# Substitutions in a minibinder against a fungal O-methyltransferase

The target is an O-methyltransferase from Sordariomyceta, or possibly one domain of it. Its binding site consists largely of loops and combines hydrophobic side chains with acidic groups and accessible backbone.

Target sequence: MTTAERDTVTAIKAIETLARGTLLQPNRRLDRAIINSEQNGLPSIEVAPLQGQFLAIQCQLLGAKTVLEIGTLGGYSTIWLAETGAKITSIEINPKHRDVALQNLDGLDAEIILGAALDVLPKLAEEGRKFDMVFVDASWGEQEKYFDWAVELTRPKGCIYVDNVVWNALDSGATEDGKQSLLTQVGKDARVRATLVPMVSTAHTEHRGRIIIDGFLLAVVN

Starting binder, 66 residues: RKRRKFSEFSEAEKSDYKYAFKQFAYAFFDGDDDFDVDELMKKYGLSEDLAEEFLKRQKRFIRYFD

Predicted complex (target, then binder):
């Protein structure tokens, strides 16, 4: 990384820190969820706090009553979604993560379905389930399949948010000639209108001040 | 023993992979050392073939920021 790039990263950290300190309200449930997740050995990889508020704002703008979340972990993003007043259906493959998330979600209108998302999603579709918003935050190696199910499970004019799209693209070599990716798949999908939102954020916990460069895909179902 | 292609790993294995990769990415942006095969297998529970795929992709990821 060049000197100019390091100076840019430093400025971005300062701006992101200011934004977190001024735009976010204190929230004991979110704070306790981070602490409890760490104490139970869950990885410290939750969505950034400003990203959590972005999800809440999207739910408010959409008037979302129901949200499907693919990937619960400790329930941090689930709290952000549920506190908007929406009913959350969240899918988690790891039973330890599900158990910790249930503790963190106590009192919220959220259910967790234990299972592999590719086993659960077809069953939800067979039941005729439709959601106002789908938040995809599970294995990025399955993002293409998760997106296809998300389109079927999202009502017309509903929203799909796919996390970690930039990291998946870099990890998979998606910019190499001839590579298929979530971006090329979505670009051909007439069922949606989508964009990529690059983002820079800081981590939640004792890694505070560390910068994260990533990006998410935001789509509306036509 | 045959090395599986990335598409052949289970959803559970890919979930563990994601967690390991996010931890690597956080460390990388702080300037810390790379992960090795033993750490990936012991700490993150990756199979040997998945750990080797991780290391291949880790090298590619790092090159984007050279």
């Amino acid at each position: 990384m060049t000197t100019a790039e390091r100076d840019t990263v430093t400025a971005i950290k300062a701006i992101e820190t200011l934004a977190r300190g001024t735009l976010l309200q204190p929230n004991r449930r979110l704070d306790r969820a981070i602490i409890n997740s760490e104490q139970n050995g869950l990885p410290s990889i939750e969505v950034a706090p400003l990203q959590g508020q972005f999800l809440a704002i999207q739910c408010q703008l959409l008037g979302a009553k129901t949200v499907l979340e693919i990937g619960t972990l400790g329930g941090y993003s689930t709290i952000w979604l549920a506190e908007t007043g929406a009913k959350i259906t969240s899918i988690e493959i790891n039973p330890k993560h599900r158990d910790v998330a249930l503790q963190n979600l106590d009192g919220l209108d959220a259910e967790i379905i234990l299972g592999a998302a590719l086993d659960v999603l077809p069953k939800l579709a067979e039941e005729g389930r439709k959601f106002d918003m789908v938040f995809v935050d599970a294995s990025w190696g399955e993002q293409e399949k998760y997106f296809d199910w998300a389109v079927e499970l999202t009502r017309p004019k509903g929203c799909i948010y796919v996390d970690n799209v930039v990291w998946n693209a870099l990890d998979s070599g998606a910019t190499e000639d001839g590579k298929q990716s979530l971006l090329t798949q979505v670009g051909k999908d007439a069922r949606v209108r989508a964009t990529l939102v690059p983002m820079v954020s800081t981590a939640h916990t004792e890694h505070r001040g560390r910068i994260i460069i990533d990006g998410f895909l935001l789509a509306v179902v036509n | 023993r045959k090395r599986r292609k990335f598409s052949e790993f289970s959803e559970a294995e890919k979930s563990d992979y994601k967690y390991a990769f996010k931890q690597f990415a956080y460390a990388f942006f702080d300037g810390d050392d790379d992960f090795d095969v033993d750490e990936l297998m012991k700490k993150y529970g990756l199979s040997e073939d998945l750990a080797e795929e991780f290391l291949k992709r880790q090298k590619r990821f790092i090159r984007y920021f050279d």

Binder helix 1 runs from target L118 and Y146 past W140 to W167, while binder helix 3 meets target L170 and D171. All structures and effects on binding described here come from computation, not measurement. Each mutant is built on the running best and compared with it.

## S15→F and R57→N

The calculation strongly disfavors S15→F with R57→N. Binder S15 originally grazes target I93 and S139, and binder R57 forms a salt bridge with target D171. The mutant cannot be placed reliably, so crowding by phenylalanine and loss of the charge pair are only possible causes.

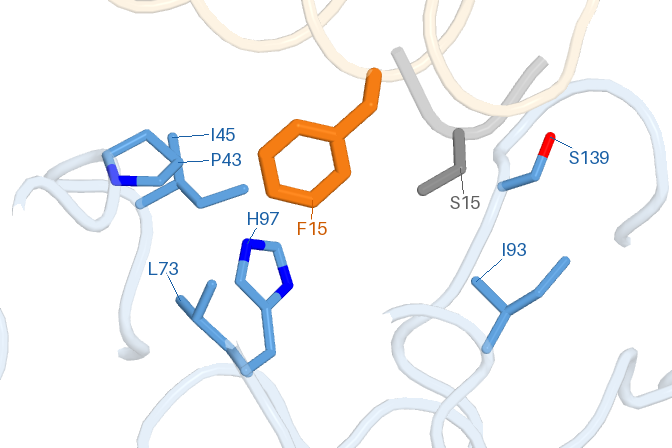
Binder S15→F near target I93 and S139, with the old side chain gray, the new one orange and target residues blue. Each close-up shows one of several predicted models, with close polar atoms joined by dashes; some don't hold up in repeat predictions, and the text doesn't count them.

## Y19→D and F54→A

Together, Y19→D and F54→A are predicted to be advantageous, and both enter the running best. At binder position 19, aspartate keeps the tyrosine's contacts with target P43 and I45 but not L73 or H97. Position 54 has no consistent partner before or after. The salt bridge to target D137 passes from binder K18 to K22, and binder Y26 gains target H204. Removing bulk may let helix 1 settle differently, although neither substitution is isolated.

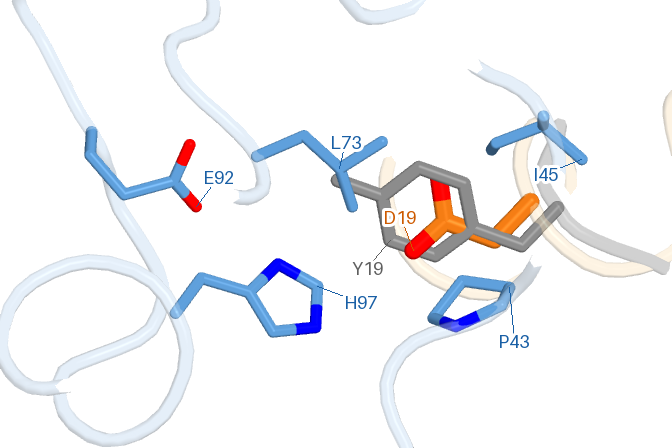
Binder Y19→D with target P43, I45, L73 and H97.

## F9→W, S15→Q and G31→E

The combination of F9→W, S15→Q and G31→E is predicted to be severely damaging. Binder Q15 reaches further than serine, meeting target I93 and A138 and hydrogen-bonding to the S139 backbone. Binder E31 adds a backbone hydrogen bond to target R208, while position 9 stays unengaged. Elsewhere, binder K22 loses its bridge to target D137 and binder F29 leaves target I211, suggesting that the new contacts displace more useful ones.

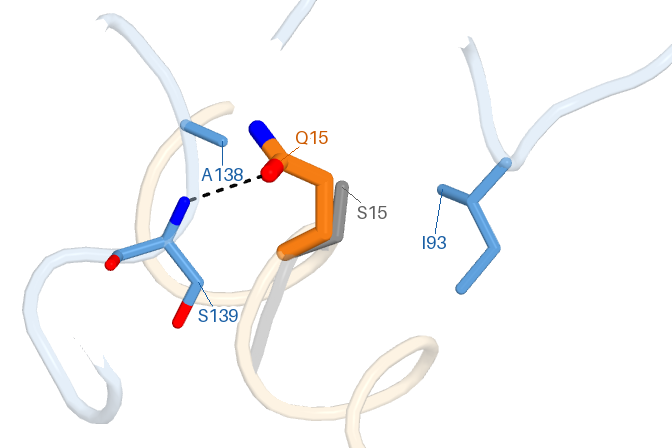
Binder S15→Q with target I93, A138 and S139.

## E11→K, K18→E and A25→D

A mutant carrying E11→K, K18→E and A25→D is heavily disfavored by the calculation. No dependable binding mode emerges. In the running best, binder E11 hydrogen-bonds to target Y146 and the A117 and L118 backbone, an acceptor role that lysine cannot fill. The other substitutions would put carboxylates near target D137 and against the W167 ring, so each is a plausible liability.

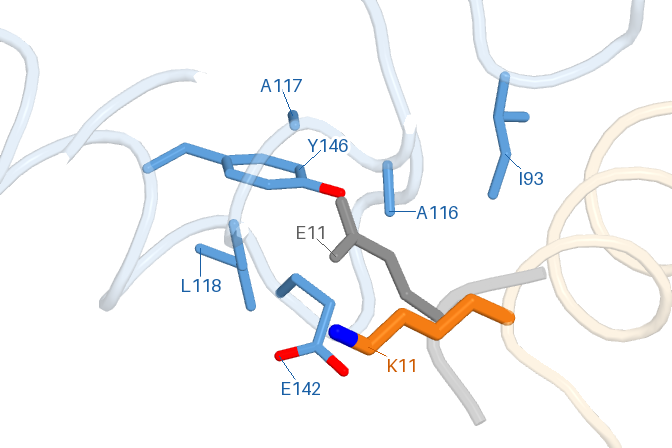
Binder E11→K with target A117, L118 and Y146.

## K14→E and R60→Y

Pairing K14→E with R60→Y is predicted to be highly damaging. Binder K14 ordinarily forms a salt bridge with target E142, and binder R60 hydrogen-bonds to the backbone of target D171. The mutant's placement is uncertain, but glutamate may repel E142, and tyrosine may fail to reproduce arginine's bond.

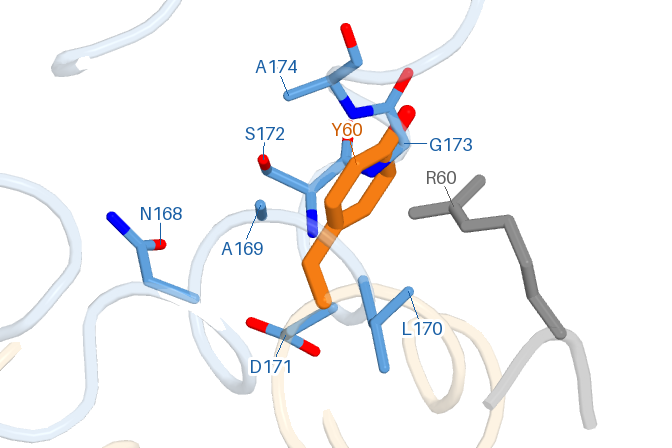
Binder R60→Y, overlaid on the earlier design's pose, near target D171, S172 and G173.

## K18→M, D19→I and D30→N

K18→M, D19→I and D30→N are predicted to be tolerated without clear gain, so the running best stands. Binder M18 lies against target A138, S139 and W140 as lysine does, suggesting that the charge here is dispensable. Binder I19 retains target P43 and I45. Binder N30 keeps target T205 and E206, exchanging the H207 contacts for a hydrogen bond to the H204 backbone.

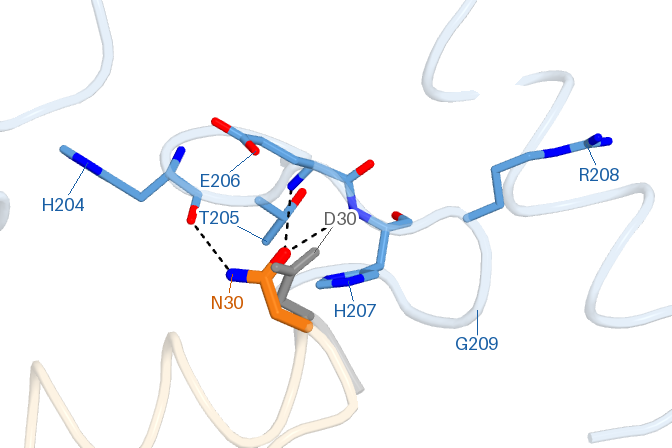
Binder D30→N beside the target loop from H204 to G209.

## D19→E and F65→H

The calculation disfavors D19→E with F65→H by a wide margin. Binder E19 keeps the same partners as aspartate. Binder F65, however, rests on target L170 and I213, whereas histidine only brushes L170. Loss of this hydrophobic cover is a likely contributor, though binder K22 also surrenders target D137 to binder K18.

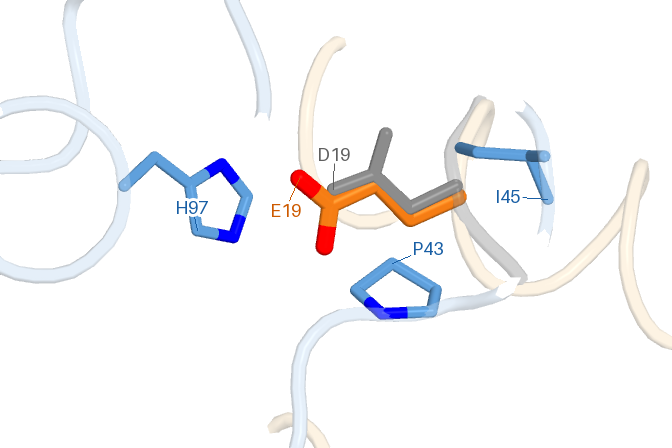
Binder D19→E with target P43, I45 and H97.

## Q23→K and D30→W

Introducing Q23→K and D30→W is predicted to be very damaging. Binder position 23 loses its packing on target P43. Binder D30 hydrogen-bonds to target E206 and H207, but tryptophan merely skims H204 and T205, perhaps because the ring is too large to sit against this loop.

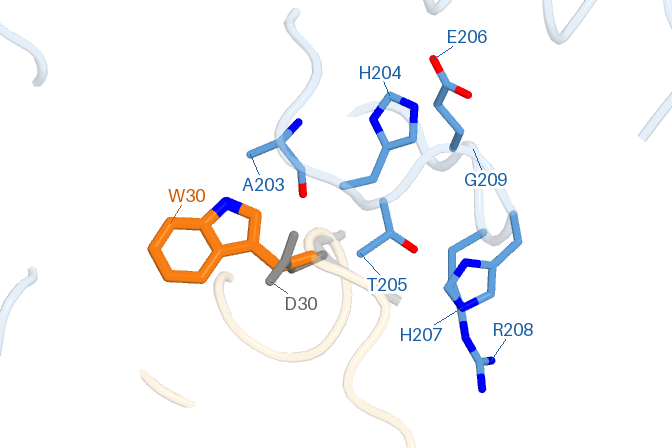
Binder D30→W with target H204, T205, E206 and H207.

## F21→Y and Y64→I

F21→Y combined with Y64→I is strongly disfavored by the calculation. Binder position 21 keeps target W140 but loses D171, and binder position 64 keeps target L170 but loses its hydrogen bond to T175. Binder F29 and K22 also part from target W167 and D137, respectively. The added hydroxyl may disturb the seating of helix 1, although its effect is not isolated.

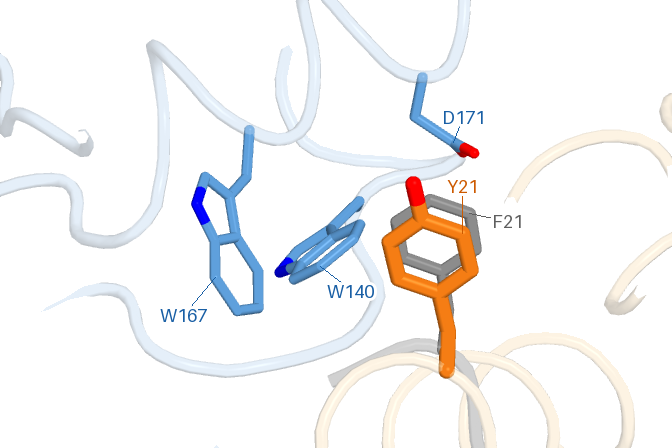
Binder F21→Y with target W140, W167 and D171.

## R1→G, D30→A and M41→Y

The calculation favors R1→G, D30→A and M41→Y, and all three are carried forward. Binder positions 1 and 41 make no persistent target contact in either form. Binder A30 still touches target T205 but gives up aspartate's hydrogen bonds to E206 and H207. Those bonds appear dispensable, yet the contacts do not explain the gain.

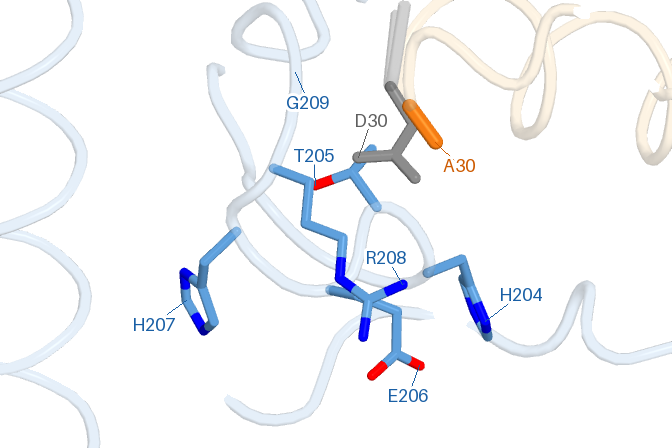
Binder D30→A with target T205, E206 and H207.

## E11→Q, A30→Y and F61→L

The mutant with E11→Q, A30→Y and F61→L is predicted to be severely damaged in binding. Binder Q11 preserves the backbone hydrogen bonds to target A117 and L118 but loses Y146 and I93. Binder Y30 trades target T205 for H204 and E206. Binder L61 lacks phenylalanine's contacts with target W167 and L170, so both contacting helices may be less well anchored.

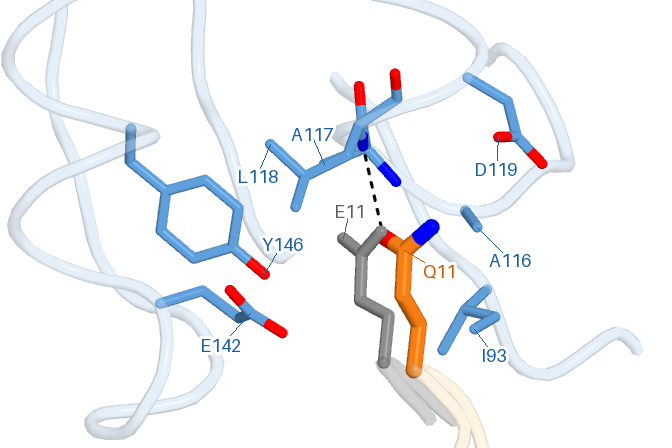
Binder E11→Q with target I93, A117, L118 and Y146.

## K18→S and Y64→H

K18→S and Y64→H are about neutral in the calculation and are not retained. Binder S18 replaces lysine's packing with a hydrogen bond to the backbone of target W140. Binder H64 stays on target L170 without bonding to T175, which suggests that the tyrosine's hydrogen bond is not essential.

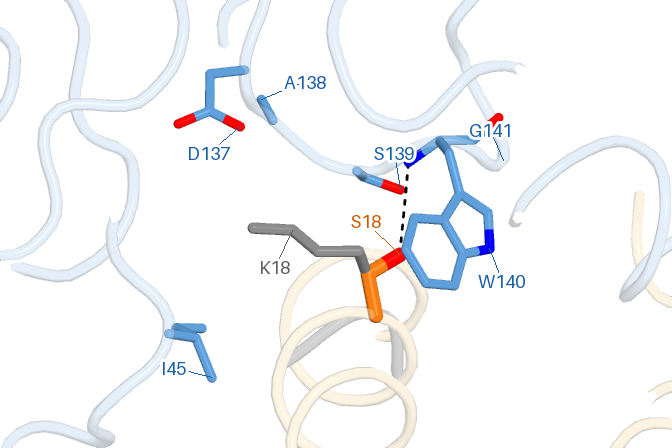
Binder K18→S with target A138, S139 and W140.

## S15→T and F61→L

S15→T with F61→L is disfavored by the calculation. Binder T15 meets target I93 more fully than serine does, but binder L61 again fails to engage target W167 and L170. Binder K22 also loses target W167. Leucine may be too short to replace the aromatic ring, though it is never tested alone.

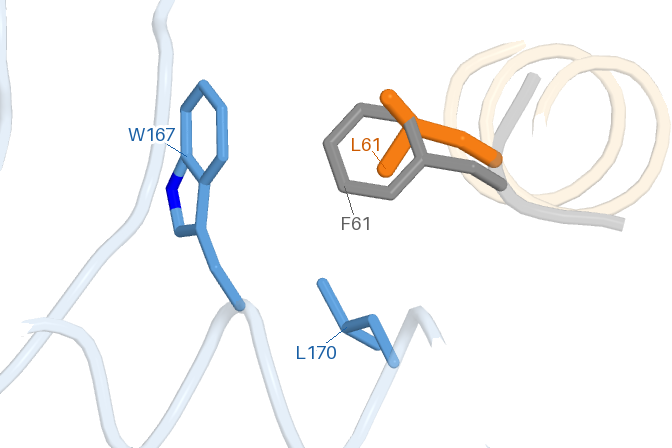
Binder F61→L with target W167 and L170.

## S15→Q, F24→M and Y64→H

Combining S15→Q, F24→M and Y64→H is predicted to be damaging. Binder Q15 again engages target I93, A138 and S139, binder H64 keeps only target L170, and binder A30 leaves target T205. Since H64 occurs in a tolerated mutant, likelier causes are bulk at position 15 or altered packing within the binder at position 24, which has no regular target partner.

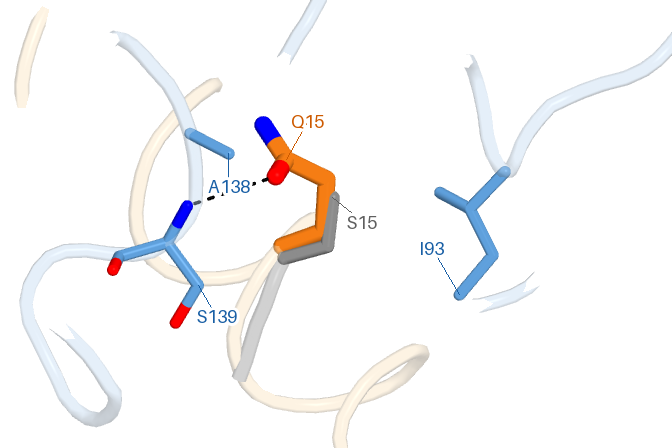
Binder S15→Q beside target I93, A138 and S139.

## E11→H and K18→Y

The calculation heavily disfavors E11→H with K18→Y. Binder H11 touches target A116 and L118 but makes none of glutamate's hydrogen bonds. Binder Y18 gains a bond to the backbone of target G141, while binder K14 loses its packing on target G141 and E142. Both the lost polar anchor and crowding by the tyrosine could contribute.

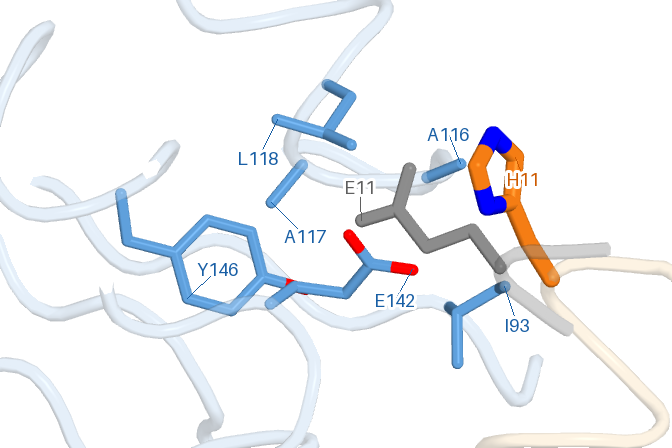
Binder E11→H with target A116, A117, L118 and Y146.

## The final design and the target's preferences

The best design overall carries R1→G, Y19→D, D30→A, M41→Y and F54→A. The calculation favors it over the start and models its interface with confidence.

Final sequence: GKRRKFSEFSEAEKSDYKDAFKQFAYAFFAGDDDFDVDELYKKYGLSEDLAEEALKRQKRFIRYFD

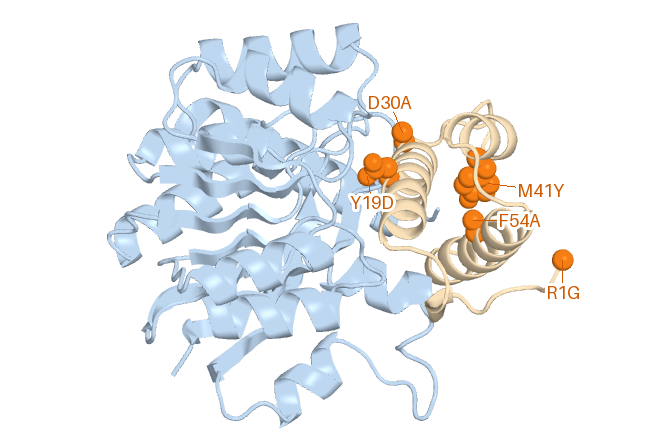
The final complex, with the target pale blue, the binder pale orange and side chains that differ from the start as orange spheres.

The predictions favor an aromatic core: binder F21 on target W140, binder Y26, F29 and F61 around target W167, and binder F61 and F65 on target L170. Around it, they favor a glutamate at binder position 11 to bond with target Y146 and the A117 and L118 backbone. Positive charges at binder K14, K22 and R57 complement target E142, D137 and D171, respectively. These assignments are inferences, since every mutant combines substitutions and K22, Y26 and F29 are never varied.

In the combinations tested, binder position 18 accepts methionine or serine, 19 aspartate or isoleucine, and 64 histidine. The predictions favor keeping serine at 15 and a compact residue at 30. They argue against enlarging those positions, reversing interface charges, or making F21, F61 or F65 smaller or more polar, even when new contacts appear elsewhere.